# Side-chain changes in a minibinder for the kinase RsbW

The target is the serine/threonine-protein kinase RsbW from Rhodobacterales.

Target sequence: MPIVLEMQPSLDRIDPLVLSLKKEFENLLSEEKLGSMEIALAEALANAVTHGTSAGQSEPIRVTASDSAAGVTVEIVDAGKQVPRELYENVAALEDVDPLAENGRGLPLIRFLTDDLVFEHRDGQNRLQLLFARDPSA

Starting binder sequence: SRYLAEAERLLAEAEKSKDPKEQERLLKEGAEALFELIKEPPFAQNAEFRRLARYFAIMLPVLLKKPDGKNYKELIELFRRTVEAAQEVARQN

Structure prediction before any mutation:
Amino acid sequence: MPIVLEMQPSLDRIDPLVLSLKKEFENLLSEEKLGSMEIALAEALANAVTHGTSAGQSEPIRVTASDSAAGVTVEIVDAGKQVPRELYENVAALEDVDPLAENGRGLPLIRFLTDDLVFEHRDGQNRLQLLFARDPSA
Amino acid sequence: SRYLAEAERLLAEAEKSKDPKEQERLLKEGAEALFELIKEPPFAQNAEFRRLARYFAIMLPVLLKKPDGKNYKELIELFRRTVEAAQEVARQN
Repeated sequence: MPIVLEMQPSLDRIDPLVLSLKKEFENLLSEEKLGSMEIALAEALANAVTHGTSAGQSEPIRVTASDSAAGVTVEIVDAGKQVPRELYENVAALEDVDPLAENGRGLPLIRFLTDDLVFEHRDGQNRLQLLFARDPSA
Repeated sequence: SRYLAEAERLLAEAEKSKDPKEQERLLKEGAEALFELIKEPPFAQNAEFRRLARYFAIMLPVLLKKPDGKNYKELIELFRRTVEAAQEVARQN
């Protein structure tokens, strides 16, 4: 049963949206995976805000989340500046990122924290899909 | 909170230490104290503190595994930033 949320492309809207998703899936994911989701989504949404800001866009960012046997899938769609595919194909290892930088650490961190990542630019939209796998039943 | 006080003590020791093995121990203990602190109100309700504490916990094992990473300056700085965020939460409450 998918959840669809929209937010204005503003940094101050990220935390409420992320916390709302964490609460929705708190019974499906471990605390560790919920923490990973919080960080990965915050970084991905900050990127989406930047895409819109760079293009002079005010279109809402759309976030779609659903659960399955595999876990929780979150898709983030923005209509901002096109993201080069090369950024997703050549993601630096997290150990090589300046851990104190506020920029340039986002994609390595997102990839490290997610169990799968699919990116596509299509129909004027950047579409990022992230998987947070649930633990196997004990 | 005793976990904030513990994190402050561990940070002060880590900033003074010149021994990488001691620095590593202090950083690991610091991450443990901060992990407990995340669970306590009002720290649990502060998004900036939570993100910094979780980021520090993520980066700690990543950076400790680097083959030539005997300089823990970056990890100590992350620890410091996280403690400062916790101190700000405490001041506001």

All structures and effects described here come from computational prediction, so real binding may differ.

## 1. p.Arg54Leu

Under p.Arg54Leu, predicted affinity for the target goes up. In binder helix 3, Arg54 forms a salt bridge with target Glu38 but also sits near the positive charge of target Lys22. Leucine gives up the bridge and lies against target Gly35, Glu38 and Ile39. A compact nonpolar side chain probably suits this patch while easing the repulsion. This variant becomes the parent, the best design so far and the base for further changes.

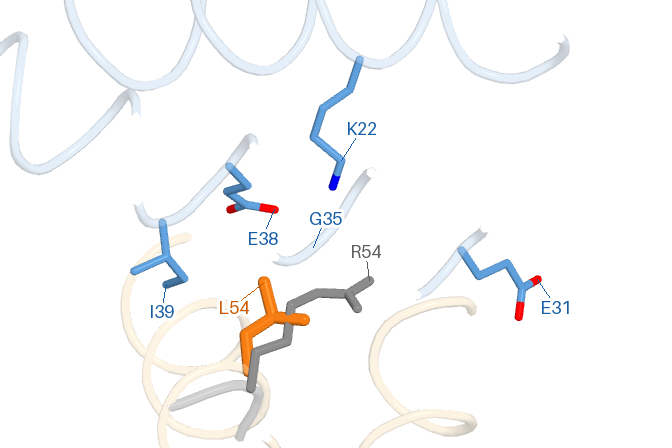
The p.Arg54Leu site, with the old side chain in gray, the new one in orange, and target residues including Lys22, Glu38 and Ile39 in blue. These views use one predicted model apiece and draw its polar contacts as dashes; the discussion ignores those that don't recur across predictions.

## 2. p.Arg51Tyr

For the binder carrying p.Arg51Tyr, the modelled association is strongly disfavored relative to the parent. Arg51, in helix 3, pairs with target Asp15 and touches Ile39 and Ala42. Tyrosine instead meets target Pro99, Arg105 and Leu109, hydrogen bonding to the Arg105 backbone. The binder shifts, and its Arg50 loses a salt bridge to target Glu38. The new contacts apparently fail to repay those lost.

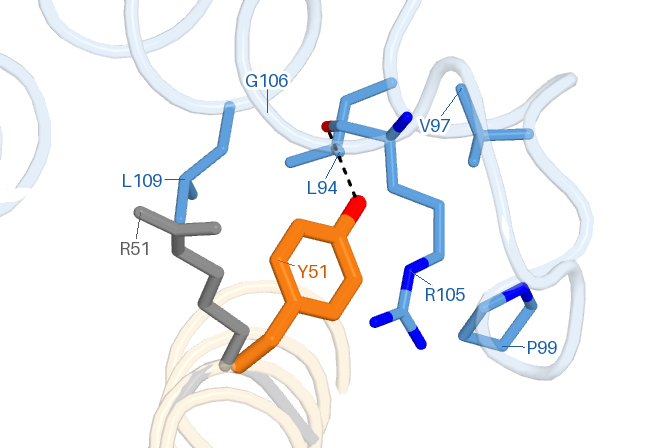
The p.Arg51Tyr site near target Pro99, Arg105 and Leu109, with the parent laid onto the new pose.

## 3. p.Phe35Arg

The binder with p.Phe35Arg is predicted to outbind the parent. Phe35, in binder helix 2, rests against target Glu31, whereas arginine only grazes it. A positive side chain plausibly suits this acidic neighbor better than an aromatic ring, although the contacts alone do not explain the gain. The change joins Leu54 in the parent.

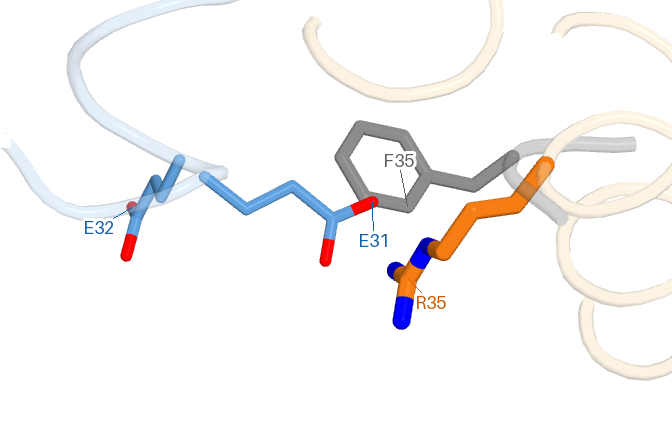
The p.Phe35Arg site beside target Glu31 and Glu32.

## 4. p.Arg51Tyr on the Arg35 parent

Under p.Arg51Tyr, computed affinity falls far below that of the updated parent. Position 51 leaves target Ala42 for Pro99, Arg105 and Leu109, and the pose moves again. Binder Glu48 gains a salt bridge to target Arg105, but binder Ala47 parts from target Asp15, and binder Arg50 and Leu54 both lose target Glu38. The parent keeps Arg51.

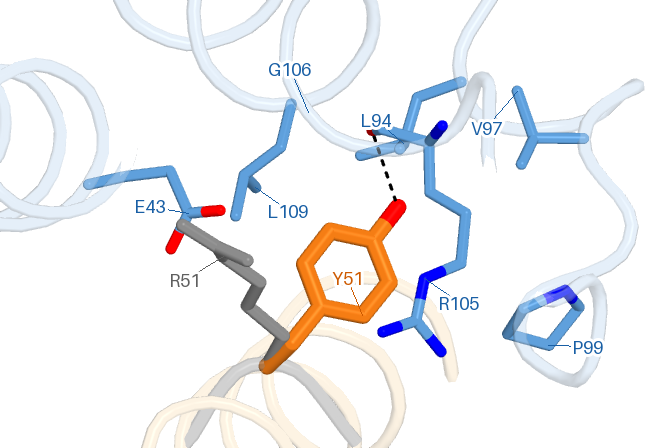
The p.Arg51Tyr site with target Glu43, Pro99 and Arg105, the parent superimposed on the new pose.

## 5. p.Leu78Tyr

With p.Leu78Tyr, association is expected to be much less favorable than for the parent. Leu78, in binder helix 4, touches Leu100 in a target loop. Tyrosine reaches both Pro99 and Leu100, yet binder Glu74 and Arg81 lose their contacts with those residues, and binder Tyr55 loses its hydrogen bond to target Arg105. The larger ring may crowd its neighbors, at a cost that a new salt bridge from Arg81 to target Glu102 does not cover.

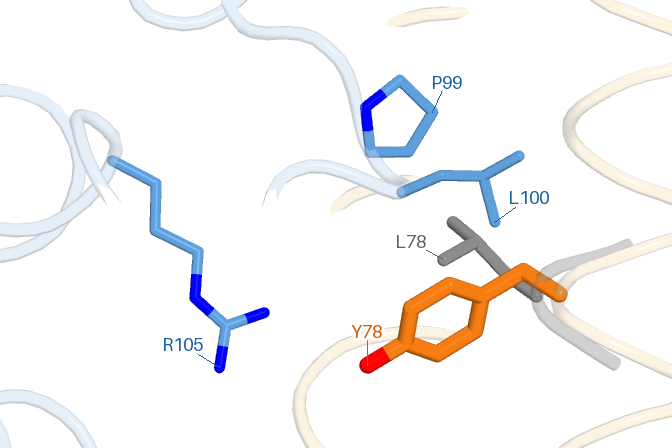
The p.Leu78Tyr site facing target Pro99, Leu100 and Arg105.

## 6. p.Met59Val

The binder with p.Met59Val underperforms the parent in predicted binding. Met59 extends from helix 3 to target Leu94, while valine makes no lasting contact with the target. The shorter, branched side chain seems unable to reproduce the fit of methionine.

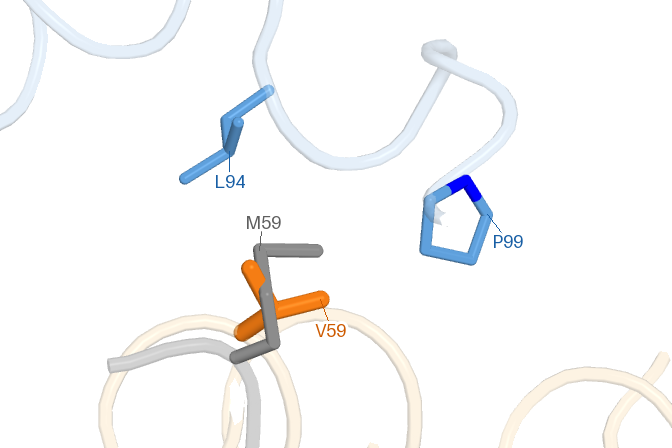
The p.Met59Val site opposite target Leu94 and Pro99.

## 7. p.Met59Ile

Under p.Met59Ile, modelled affinity goes down. Isoleucine still reaches target Leu94, but the hydrogen bond from binder Tyr55 to target Arg105 disappears. Touching Leu94 is therefore not enough. Valine and isoleucine both branch next to the backbone, which suggests that the flexible, unbranched chain of methionine matters.

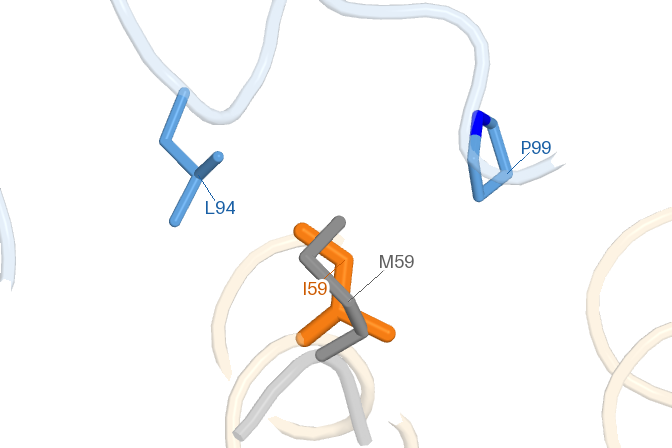
The p.Met59Ile site with target Leu94 and Pro99.

## 8. p.Tyr55Met

For the binder carrying p.Tyr55Met, predicted association is heavily disfavored relative to the parent. Tyr55, in helix 3, lies against target Arg105 and Leu109 and hydrogen bonds to both Arg105 and the backbone of target Pro99. Methionine retains only the Leu109 contact. The site appears to need both a ring for packing and a hydroxyl for polar partners.

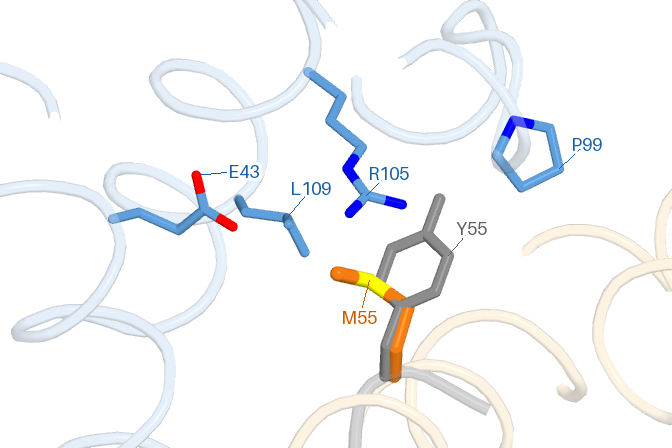
The p.Tyr55Met site among target Glu43, Pro99, Arg105 and Leu109.

## 9. p.Arg50Ile and p.Glu77Tyr

The binder with p.Arg50Ile and p.Glu77Tyr is predicted to fall far short of the parent. In the parent, Arg50 of helix 3 touches target Leu19 and pairs with Glu38, while Glu77 of helix 4 rests on target Leu100. The variant cannot be placed reliably on the target, so its contacts are unknown. Isoleucine cannot form the salt bridge, but either change could be responsible.

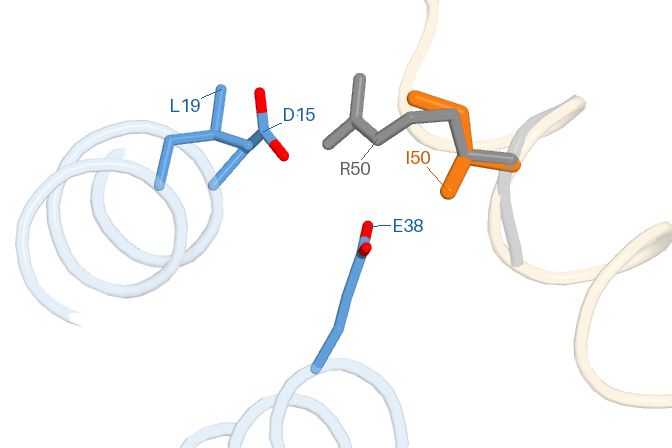
The p.Arg50Ile site near target Asp15, Leu19 and Glu38, with the variant laid onto the parent's pose.

## 10. p.Leu54Phe

Under p.Leu54Phe, expected affinity drops sharply. Phenylalanine keeps leucine's contacts with target Gly35 and Ile39 but loses the one with Glu38. Because glycine has no side chain, the binder here packs close to the target's helical backbone, where a broad, rigid ring may fit poorly.

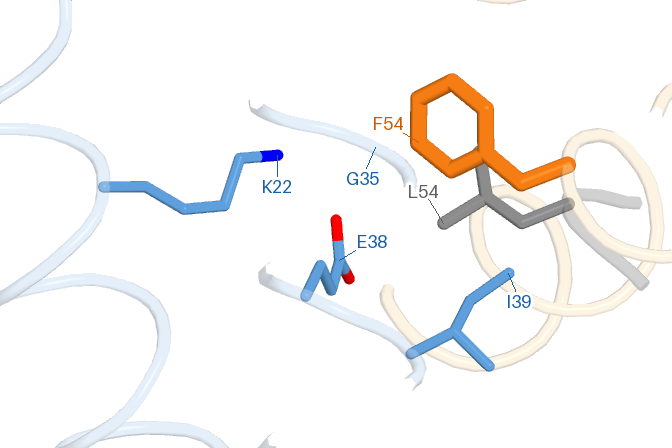
The p.Leu54Phe site against target Lys22, Gly35, Glu38 and Ile39.

## 11. p.Leu54Val and p.Glu77Asp

With p.Leu54Val and p.Glu77Asp together, computed association is far less favorable than for the parent. Both changes shorten side chains that touch the target, Leu54 at Gly35, Glu38 and Ile39, and Glu77 at Leu100. Lost reach is a reasonable guess, but the prediction yields no trustworthy arrangement, and the two effects cannot be separated.

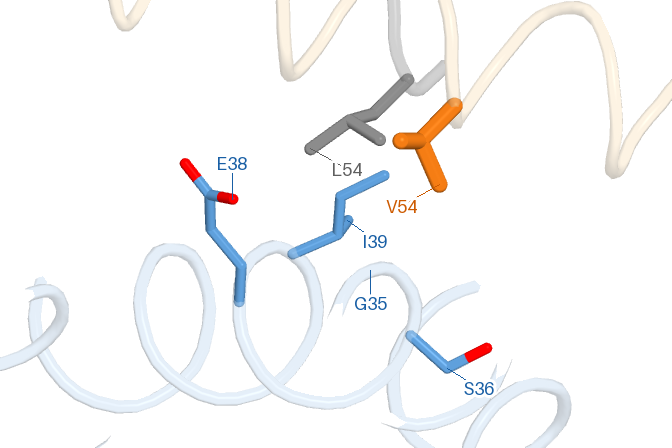
The p.Leu54Val site with target Gly35, Ser36, Glu38 and Ile39.

## 12. p.Met59Tyr

The binder with p.Met59Tyr is expected to bind less well than the parent. Tyrosine preserves the contact with target Leu94 and adds one with Pro99, so the contacts do not account for the decline. As with valine and isoleucine, a less pliable side chain may settle less comfortably than methionine.

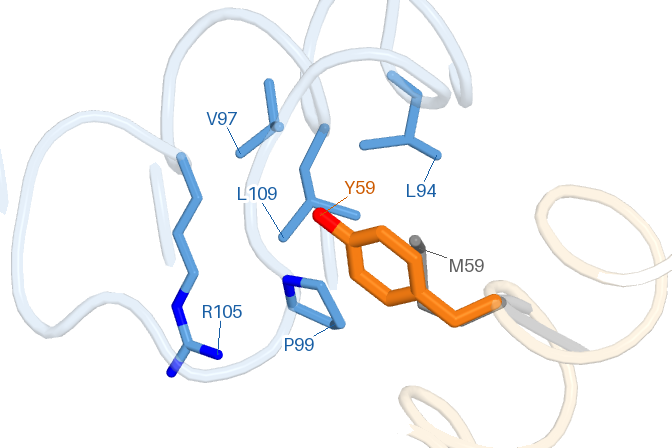
The p.Met59Tyr site near target Leu94, Val97 and Pro99.

## 13. p.Arg50Glu

Under p.Arg50Glu, predicted affinity goes down steeply. Arginine's contact with target Leu19 and its salt bridge to Glu38 both vanish. Glutamate finds a new partner in target Lys22, but it also presses a negative charge against Glu38. Complementing Glu38 seems to matter more here than complementing Lys22.

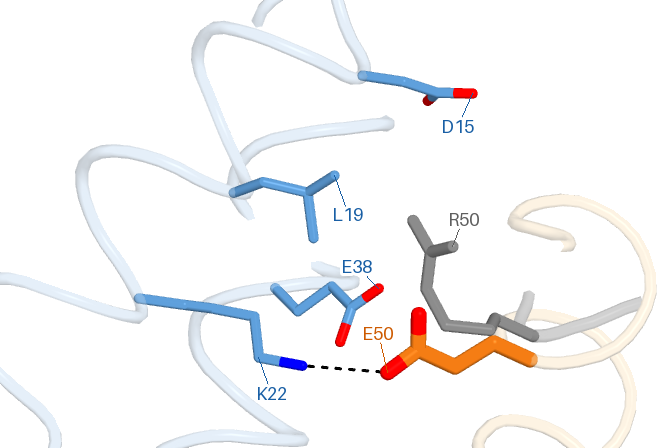
The p.Arg50Glu site among target Asp15, Leu19, Lys22 and Glu38.

## 14. p.Ala12Glu and p.Arg51Tyr

For the binder carrying p.Ala12Glu and p.Arg51Tyr, modelled association is strongly disfavored relative to the parent. Position 12, in binder helix 1, has no stable target contact with either side chain. Tyr51 again trades target Ala42 for Pro99, Arg105 and Leu109, and the displaced binder loses contacts with target Asp15 and Glu38. This resembles p.Arg51Tyr alone, so Glu12 probably contributes little.

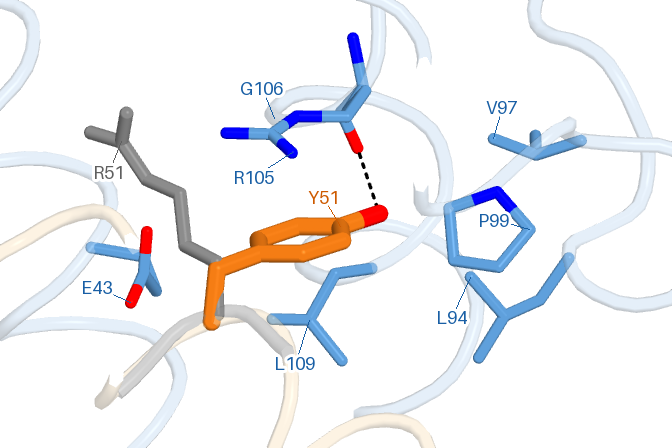
The p.Arg51Tyr site beside target Pro99, Arg105 and Leu109, with the parent overlaid on the new pose.

## 15. p.Arg50Asp

The binder with p.Arg50Asp trails the parent by a wide margin in computed binding. Aspartate loses the contact with target Leu19 and replaces the salt bridge to Glu38 with a like-charge encounter. Together with the glutamate variant, this suggests that negative charge is unwelcome at binder position 50 at either side-chain length.

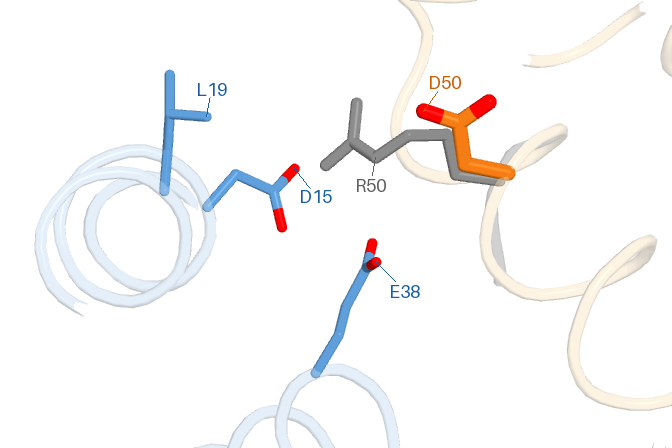
The p.Arg50Asp site facing target Asp15, Leu19 and Glu38.

## 16. p.Arg51Glu and p.Leu78Phe

Under p.Arg51Glu and p.Leu78Phe, predicted affinity is greatly reduced. The parent's Arg51 touches target Ala42 and its Leu78 touches target Leu100, but no dependable pose emerges for the variant. Glutamate might be repelled by nearby target acids, and phenylalanine might crowd the loop as proposed for Tyr78. Neither change is tested alone.

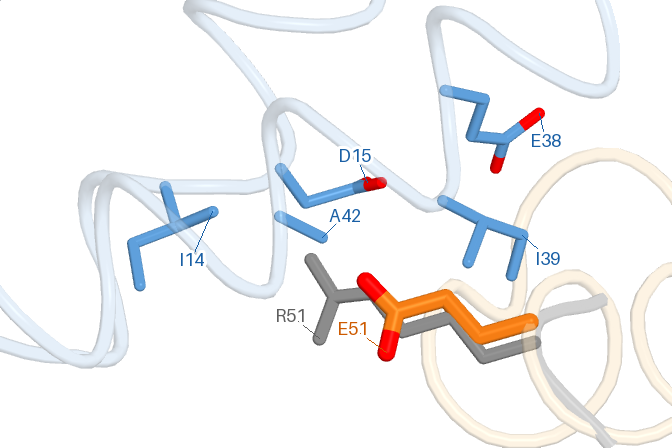
The p.Arg51Glu site near target Asp15, Glu38 and Ala42, with the variant placed on the parent's pose.

## 17. p.Arg51Tyr and p.Glu74Pro

For the binder carrying p.Arg51Tyr and p.Glu74Pro, predicted association is favored over the parent. Where Arg51 touches target Ala42, Tyr51 now lies against Ile39 and Glu43 and hydrogen bonds to Glu43, without the earlier shift in pose. In binder helix 4, Glu74 touches target Pro99 and sits near the like charge of Asp98. Proline removes that charge and contacts target Leu100.

Since p.Arg51Tyr alone fares much worse on the same parent, Pro74 makes the difference in this pairing, perhaps by relieving repulsion and steadying the binder against the loop. Whether tyrosine adds anything beyond proline alone is untested. Both changes pass into the parent.

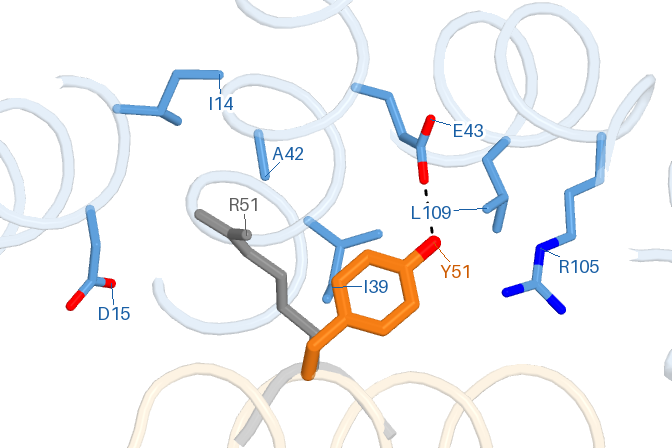
The p.Arg51Tyr site with target residues including Ile39, Ala42 and Glu43.

## 18. p.Ile58Trp

The binder with p.Ile58Trp is predicted to underperform the new parent severely. Ile58, in helix 3, nestles among target Ile39, Phe112 and Leu113. With tryptophan, the binder has no credible placement on the target. The double ring is probably too large for this hydrophobic cluster, and Ile58 stays.

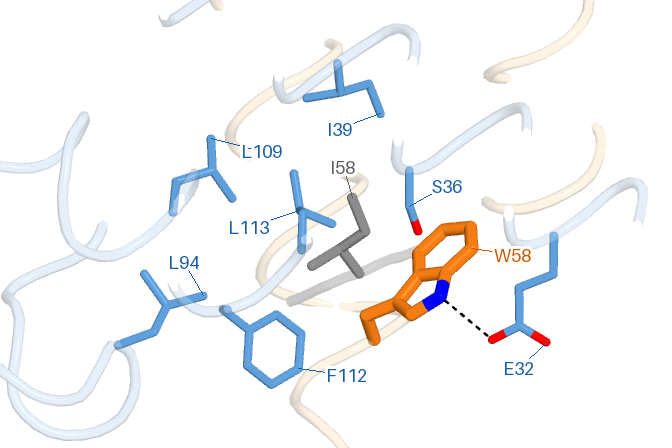
The p.Ile58Trp site among target Ile39, Leu109, Phe112 and Leu113.

## What the predictions favor against RsbW

The best design is variant 17, which carries p.Phe35Arg, p.Arg51Tyr, p.Arg54Leu and p.Glu74Pro. Its predicted binding is far better than that of the starting binder, and its interface is modelled with confidence.

Final binder sequence: SRYLAEAERLLAEAEKSKDPKEQERLLKEGAEALRELIKEPPFAQNAEFRYLALYFAIMLPVLLKKPDGKNYKPLIELFRRTVEAAQEVARQN

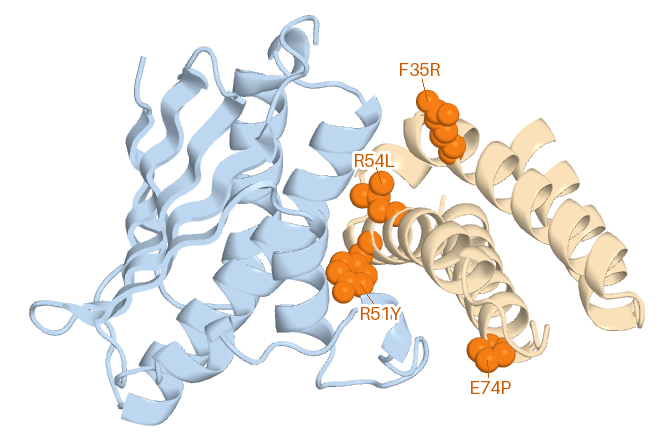
The whole final complex, with the target in pale blue, the binder in pale orange, and side chains that differ from the start as orange spheres.

Binder helix 3 carries most of the interface. The predictions favor arginine at position 50 to pair with target Glu38, and tyrosine at 55 to hydrogen bond with target Pro99 and Arg105. They also favor medium-sized nonpolar side chains: Leu54 over target Gly35 and Ile39, Ile58 against target Phe112 and Leu113, and flexible Met59 on target Leu94. Tyr51, bonded to target Glu43, is favored only in the variant that also has Pro74.

On the flanks, positive charge appears to suit target Glu31, which forms salt bridges with binder Arg35 and Lys39 in the final model. Binder Pro74, Glu77 and Leu78 gather around target Leu100.

The predictions argue against acids at binder position 50, methionine at 55, bulky rings at 54, 58 or 78, and valine, isoleucine or tyrosine at 59. They favor side chains that match the local space and charge while preserving their neighbors' contacts, even over larger ones that touch more of the target.